The target is the flagellar biosynthesis protein FlaG from Pyramidobacter.

Target sequence: MEDNTREARVTLGTKTYLLRTALKPEQFDEIVEFSRKLFASLDPKVDQERRLVLGWMYMAYKLKQIEGKLDLLLSKYYSVGDNAPEKSERKEGAE

Starting minibinder sequence: MTIEEQHDLLVSIAERRTSSEEDIRRLRSKRAYVRSLPELMTPVVIRSEDPGVSPSTRFLAGQKSFAVQMVLAKQDLAREIERVLEAN

In silico complex, binder last:
């Protein structure tokens, strides 16, 4: 099989897009459905391009939340003695 | 630290704290899924038959679809890590 990608049609709001994807149909369909719901939750009076930008910003916000949650878990559960009892020889010369 | 590095470190910590083989199996399975996603979701290329759709809008639509799956999978792994750590 020379090409592991296929074209798929996705309608968001009033526009239809042609995408090429290597995802399995089941995974792709889940993403499309989630995207459709997210797009529908945005104010329909906002133009199409701006709603796509807002959707992108929402995804970036969610990634930052995940990063923050992982930071919190590390601060609560990570101990140098638990995972790496070796001493740090890093000099604190930045001051 | 990247989210990927945070995941790796936290999975290691969680594996050490739990005595449940099922917990370990779930953590490893979810981490493997997260690590596989870049290969499964690339390439994504967008074209539109609508002449009013700008190139940047086509790109954003494709990136949004990829970002959704990455966000969901990473969130799911983070939730599993938290569940294991808080239970132990």
């Amino acid at each position: 099989m020379e090409d592991n990608t296929r074209e798929a049609r996705v309608t968001l709001g009033t526009k239809t897009y042609l995408l090429r994807t290597a995802l399995k149909p089941e995974q792709f369909d889940e993403i499309v459905e989630f995207s459709r719901k997210l797009f529908a939750s945005l104010d329909p009076k906002v133009d199409q391009e701006r709603r796509l930008v807002l959707g992108w910003m929402y995804m970036a916000y969610k990634l930052k939340q995940i990063e923050g949650k992982l930071d919190l878990l590390l601060s609560k559960y990570y101990s140098v003695g638990d995972n790496a009892p070796e001493k740090s020889e890093r000099k604190e010369g930045a001051e | 630290m990247t989210i990927e590095e945070q995941h790796d470190l936290l999975v290691s910590i969680a594996e050490r704290r739990t005595s449940s083989e099922e917990d370990i199996r779930r953590l490893r399975s979810k981490r493997a899924y997260v690590r596989s996603l870049p290969e499964l979701m690339t390439p994504v290329v967008i074209r539109s038959e609508d002449p009013g759709v700008s190139p940047s809008t086509r790109f954003l639509a494709g990136q949004k679809s990829f970002a959704v799956q990455m966000v969901l999978a990473k969130q799911d792994l983070a939730r599993e890590i938290e569940r294991v750590l808080e239970a132990n």

Every structure and binding outcome described here is a computational prediction, not a measurement.

## Round 1: T57Y and L85Y

Making T57Y and L85Y in the starting binder, our first template, causes a large predicted loss. Both sit in binder helix 3, where T57 hydrogen-bonds to target E49 and L85 rests against target Y77. The variant cannot be placed reliably on FlaG. Either tyrosine may be too bulky, and neither is kept.

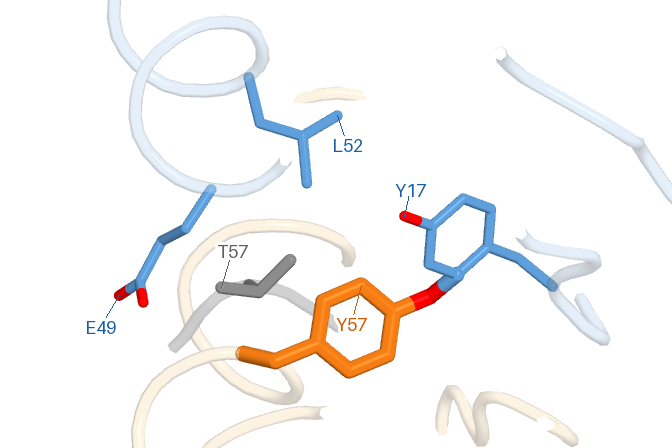
T57Y near target Y17, E49 and L52, with the old side chain gray, the new one orange and target residues blue. Each close-up shows one of several predicted models, with close polar atoms joined by dashes; the text counts only contacts that most of the models share.

## Round 2: R47L and E49K

R47L and E49K leave predicted affinity about level, so the template stays. Binder R47, on the strand, gives up its salt bridge to target E7 and its backbone hydrogen bond to target L18. In the following loop, reversing the charge of binder E49 removes a salt bridge to target R9. These charge pairs seem to add little, perhaps because water competes for them.

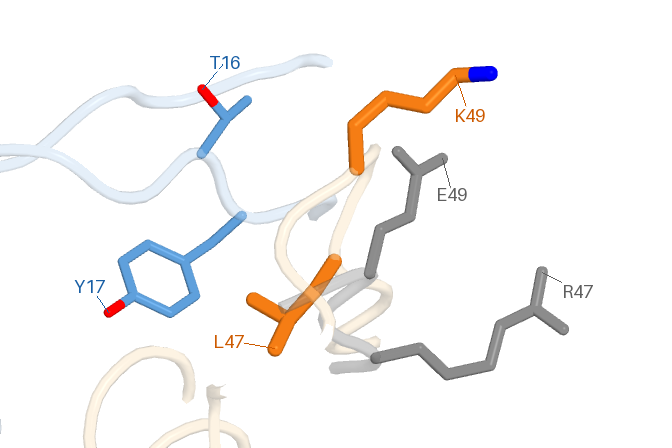
R47L and E49K near target T16 and Y17, with the old binder laid onto the new pose.

## Round 3: A78H and L85G

With A78H and L85G in helix 3, the design ranks far lower and is dropped. Binder A78 only grazes target I66, L70 and L73, while binder L85 meets target Y77. No dependable pose emerges for the variant. Histidine could crowd the site, or glycine could remove packing and loosen the helix.

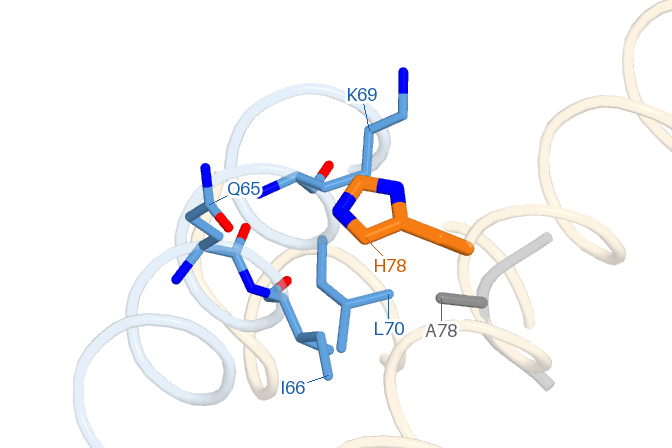
A78H near target Q65, I66, K69 and L70, with the variant laid onto the template's pose.

## Round 4: Q6K and E39P

The pair Q6K and E39P ranks about the same as the template and is not adopted. In helix 1, binder Q6 hydrogen-bonds to the target's D71 and the backbone of its E67. Lysine forms salt bridges with both and still lies against target L70 and L74, apparently an even trade. Binder position 39, in helix 2, makes no lasting target contact before or after.

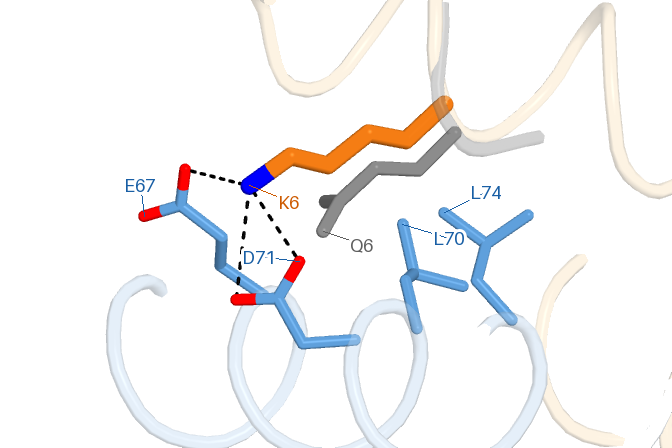
Q6K beside target E67, L70, D71 and L74.

## Round 5: L85W

On its own, L85W is expected to hurt binding badly, and leucine stays. The template's contact between binder L85 and target Y77 gives way to an uncertain pose. Tyrosine and glycine here also came with large losses, though alongside other mutations, which suggests that this end of helix 3 needs something close to leucine in size and shape.

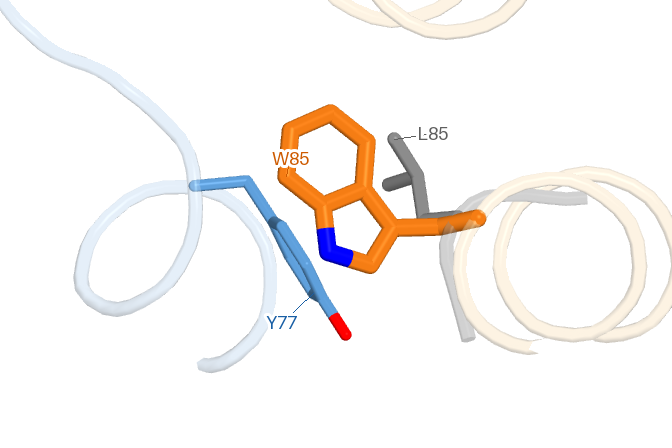
L85W beside target Y77, with the variant laid onto the template's pose.

## Round 6: L40F and E82V

L40F and E82V together bring a predicted loss and are discarded. Binder L40, in helix 2, brushes target A22 and L23. Binder E82, in helix 3, forms a salt bridge with target K69 and leans on target L73. The variant's placement is too uncertain to show whether the larger ring, the missing charge or something else is responsible.

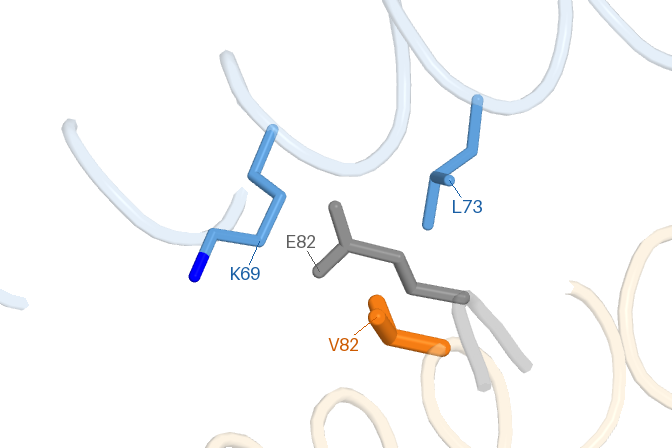
E82V next to target K69 and L73.

## Round 7: R47W and V68L

After R47W and V68L, the ranking is essentially unchanged and the template stands. Binder W47 loses the salt bridge to target E7 but keeps the backbone bond to target L18, again suggesting that the charge is dispensable. In helix 3, binder L68 retains valine's contacts with target F34 and M59 but loses target I31.

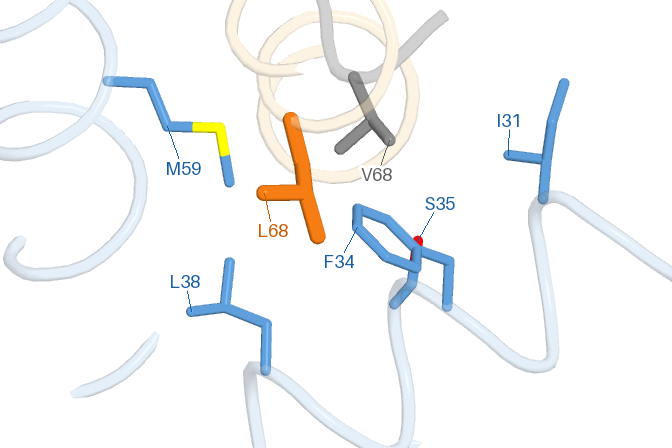
V68L among target I31, F34, S35, L38 and M59.

## Round 8: K64F

K64F produces a large predicted gain, and the variant becomes the template. The lysine in binder helix 3 lay against target G55 alone, whereas phenylalanine reaches target L12, L38, F39, L52, G55 and M59. Glycine has no side chain, so G55 probably leaves a hollow among these nonpolar neighbors. An aromatic ring can fill such a space without the cost of burying a charge. The gain comes despite the loss of a salt bridge between binder D50 and target K15.

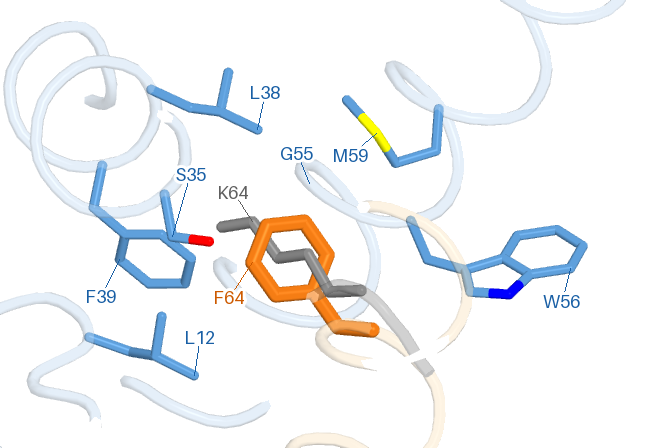
K64F surrounded by target L12, S35, L38, F39, G55, W56 and M59.

## Round 9: I46V and V53N

When I46V and V53N are added, predicted affinity falls, so both are left behind. On the binder strand, V46 keeps isoleucine's contact with target L18, adds a backbone bond to it and reaches target E7 and R20. In the loop, binder N53 hydrogen-bonds to target Y17, which valine only skimmed. Binder E49 stops packing against target R9, but overall the contacts do not explain the loss.

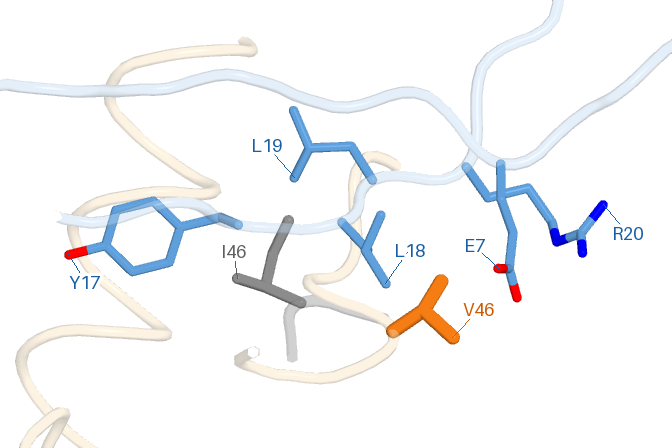
I46V alongside target E7, Y17, L18, L19 and R20.

## Round 10: Q6K and S65L

Combining Q6K with S65L gives a design that ranks higher, and both carry forward. Binder K6 again swaps hydrogen bonds for salt bridges with target E67 and D71. In helix 3, binder S65 made only glancing contact with target V10, L12, L19 and I31, while leucine settles against target V10. That nonpolar setting and the level result in round 4 point toward leucine as the cause, although no variant isolates it.

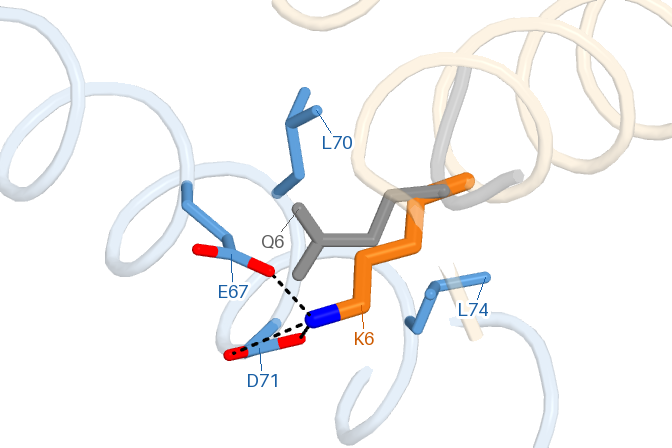
Q6K facing target E67, L70, D71 and L74.

## Round 11: L72R

The single mutation L72R ranks lower and is set aside. Binder L72, in helix 3, lies against target I31 and F34, and arginine keeps only the F34 contact. A charged group is probably a poor match for this hydrophobic patch. Farther along, binder E86 loses its salt bridge to target K76.

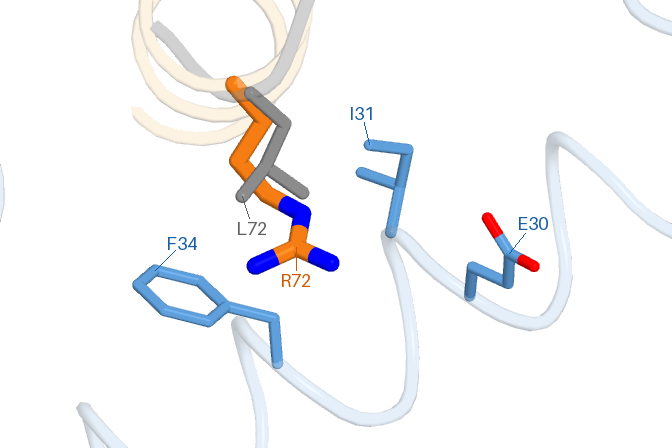
L72R near target E30, I31 and F34.

## Round 12: H7M and A61V

H7M and A61V are expected to make little difference, and neither is retained. In binder helix 1, methionine meets target L70 just as histidine did. In helix 3, valine keeps alanine's contacts with target Y17 and L52. Neither side chain finds a new partner, which fits the flat result.

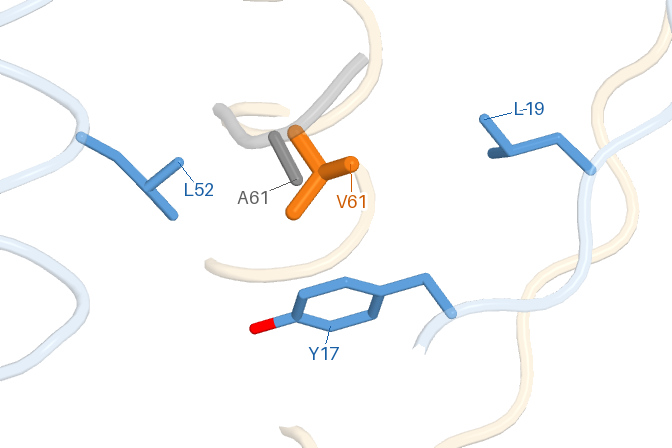
A61V beside target Y17, L19 and L52.

## Round 13: H7L and Q69G

With H7L and Q69G, predicted affinity rises, and both enter the template. Binder L7 keeps the contact with target L70, while glycine in helix 3 gives up most of glutamine's contact with target I31. Elsewhere, binder L37 and M41 now reach target L23, and binder L40 reaches target A22. Removing the glutamine may let that segment move closer, or leucine may simply suit its nonpolar partner better. The two effects cannot be separated here.

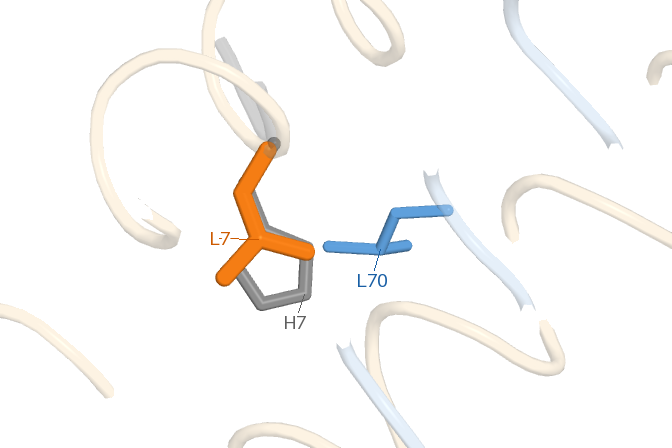
H7L next to target L70.

## Round 14: E49W and G69H

Introducing E49W and G69H is expected to hurt, so the template is unchanged. Binder W49 still lies against target R9 and T16, but loses glutamate's salt bridge to the former and backbone bond to the latter. Binder H69 reaches target L23, F28 and I31, while binder M41 loses its contact with I31. Since E49K was tolerated in round 2, crowding by histidine is a plausible but unproven cause.

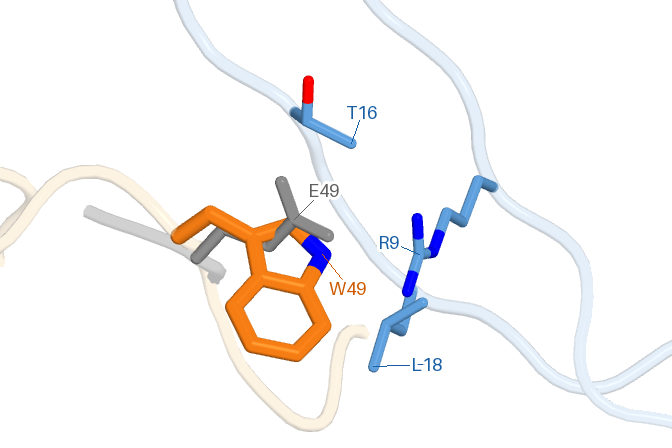
E49W near target R9, T16 and L18.

## Round 15: E82P

E82P yields neither a predicted gain nor a loss and is not taken up. Proline keeps the binder's contact with target L73 but drops the salt bridge to target K69, so that bridge appears unnecessary in this template. Proline usually disrupts helices, and the contacts do not explain why it is tolerated. The result also cautions against blaming round 6 on the missing charge alone.

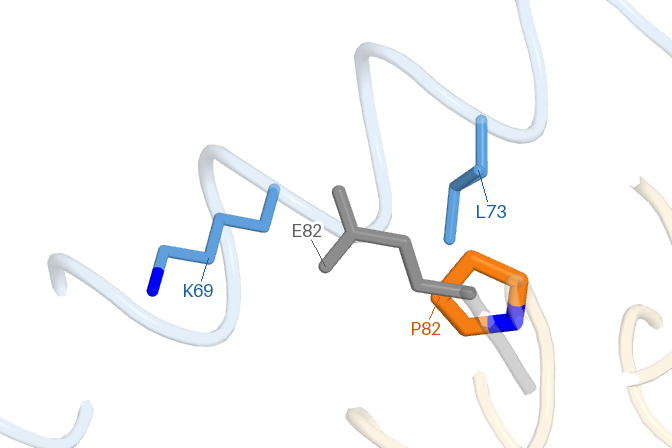
E82P beside target K69 and L73.

## Round 16: S56A and V71T

Under S56A and V71T, both in helix 3, predicted affinity holds steady and the template remains. Alanine removes the hydrogen bond from binder S56 to target E49. Threonine preserves valine's contact with target M59 but not with target L63. Those contacts may be minor, or a new backbone bond between binder T42 and target R20 may compensate.

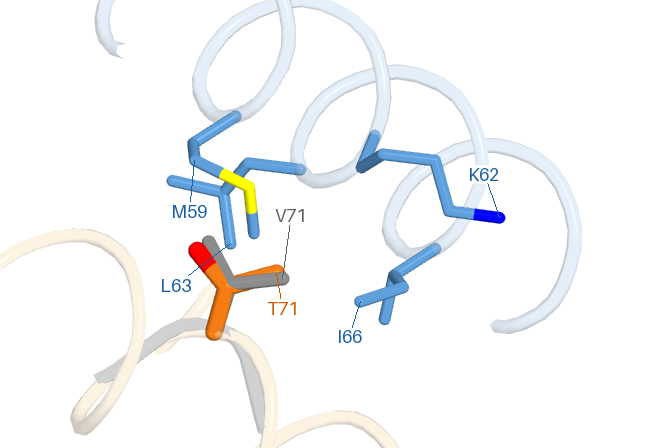
V71T among target M59, K62, L63 and I66.

## Round 17: R47D and L72F

A variant carrying R47D and L72F ranks alongside the template without replacing it. Binder D47 loses arginine's salt bridge to target E7 and backbone bond to target L18. Binder F72 covers target E30, I31 and F34, as leucine did. Compared with round 11, this suggests that position 72 depends more on being hydrophobic than on its exact shape.

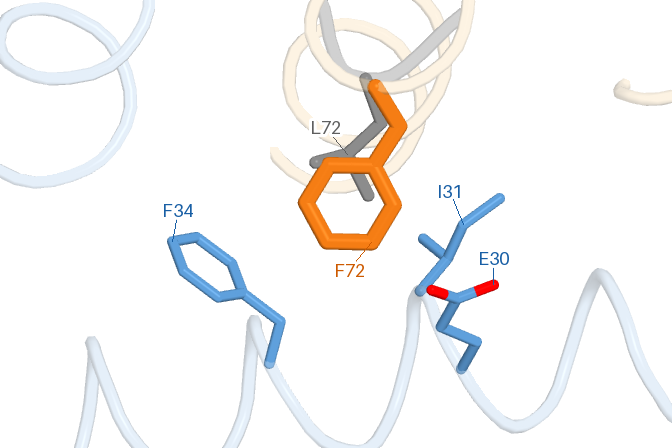
L72F against target E30, I31 and F34.

## Round 18: T42R and I46V

T42R and I46V bring no appreciable predicted change and are not carried forward. In the binder loop, arginine loses threonine's hydrogen bond to the backbone of target R20. Binder I46 lay along target L18, L19 and R20, whereas valine touches target Y17 and L19 and lacks the backbone bond to L18. Valine seems tolerable here, hinting that V53N caused the loss in round 9, though the templates differ.

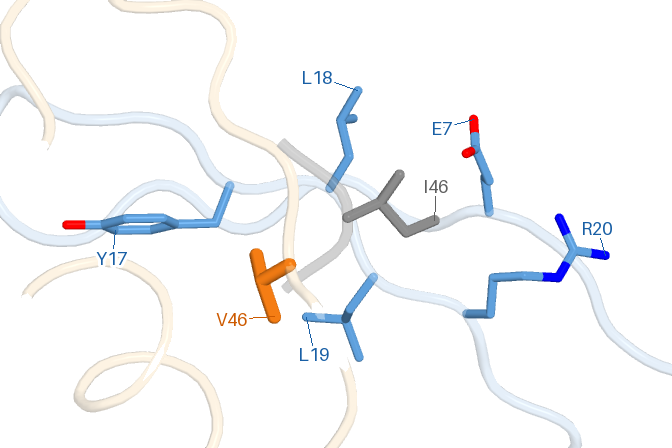
I46V with target E7, Y17, L18, L19 and R20.

## The final design

The best design is the template from round 13. It carries Q6K, H7L, K64F, S65L and Q69G, ranks far higher than the start and has a confidently predicted interface.

Final sequence: MTIEEKLDLLVSIAERRTSSEEDIRRLRSKRAYVRSLPELMTPVVIRSEDPGVSPSTRFLAGQFLFAVGMVLAKQDLAREIERVLEAN

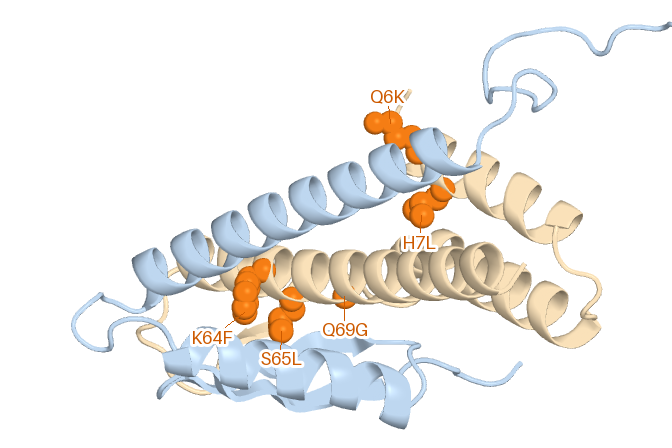
The final complex, with the target pale blue, the binder pale orange and side chains that differ from the start as orange spheres.

The predictions favor a binder that presents a hydrophobic face to FlaG, centered on helix 3. The clearest preference is phenylalanine at binder position 64, in the pocket around target L12, L38, L52 and G55. The same helix favors leucine or phenylalanine at 72 against target I31 and F34, and leucine at 85 against target Y77. Paired mutations give less direct support to leucine at 65, glycine at 69 and, in helix 1, leucine at 7 against target L70 and lysine at 6 beside target E67 and D71.

The binder strand pairs with the target backbone around L18, but the salt bridges from binder positions 47, 49 and 82 can be lost in some variants at little predicted cost. The changes to avoid are a positive charge at 64 or 72, tryptophan at 85 and, more tentatively, tyrosine or glycine at 85 and a bulky side chain at 69 or 78.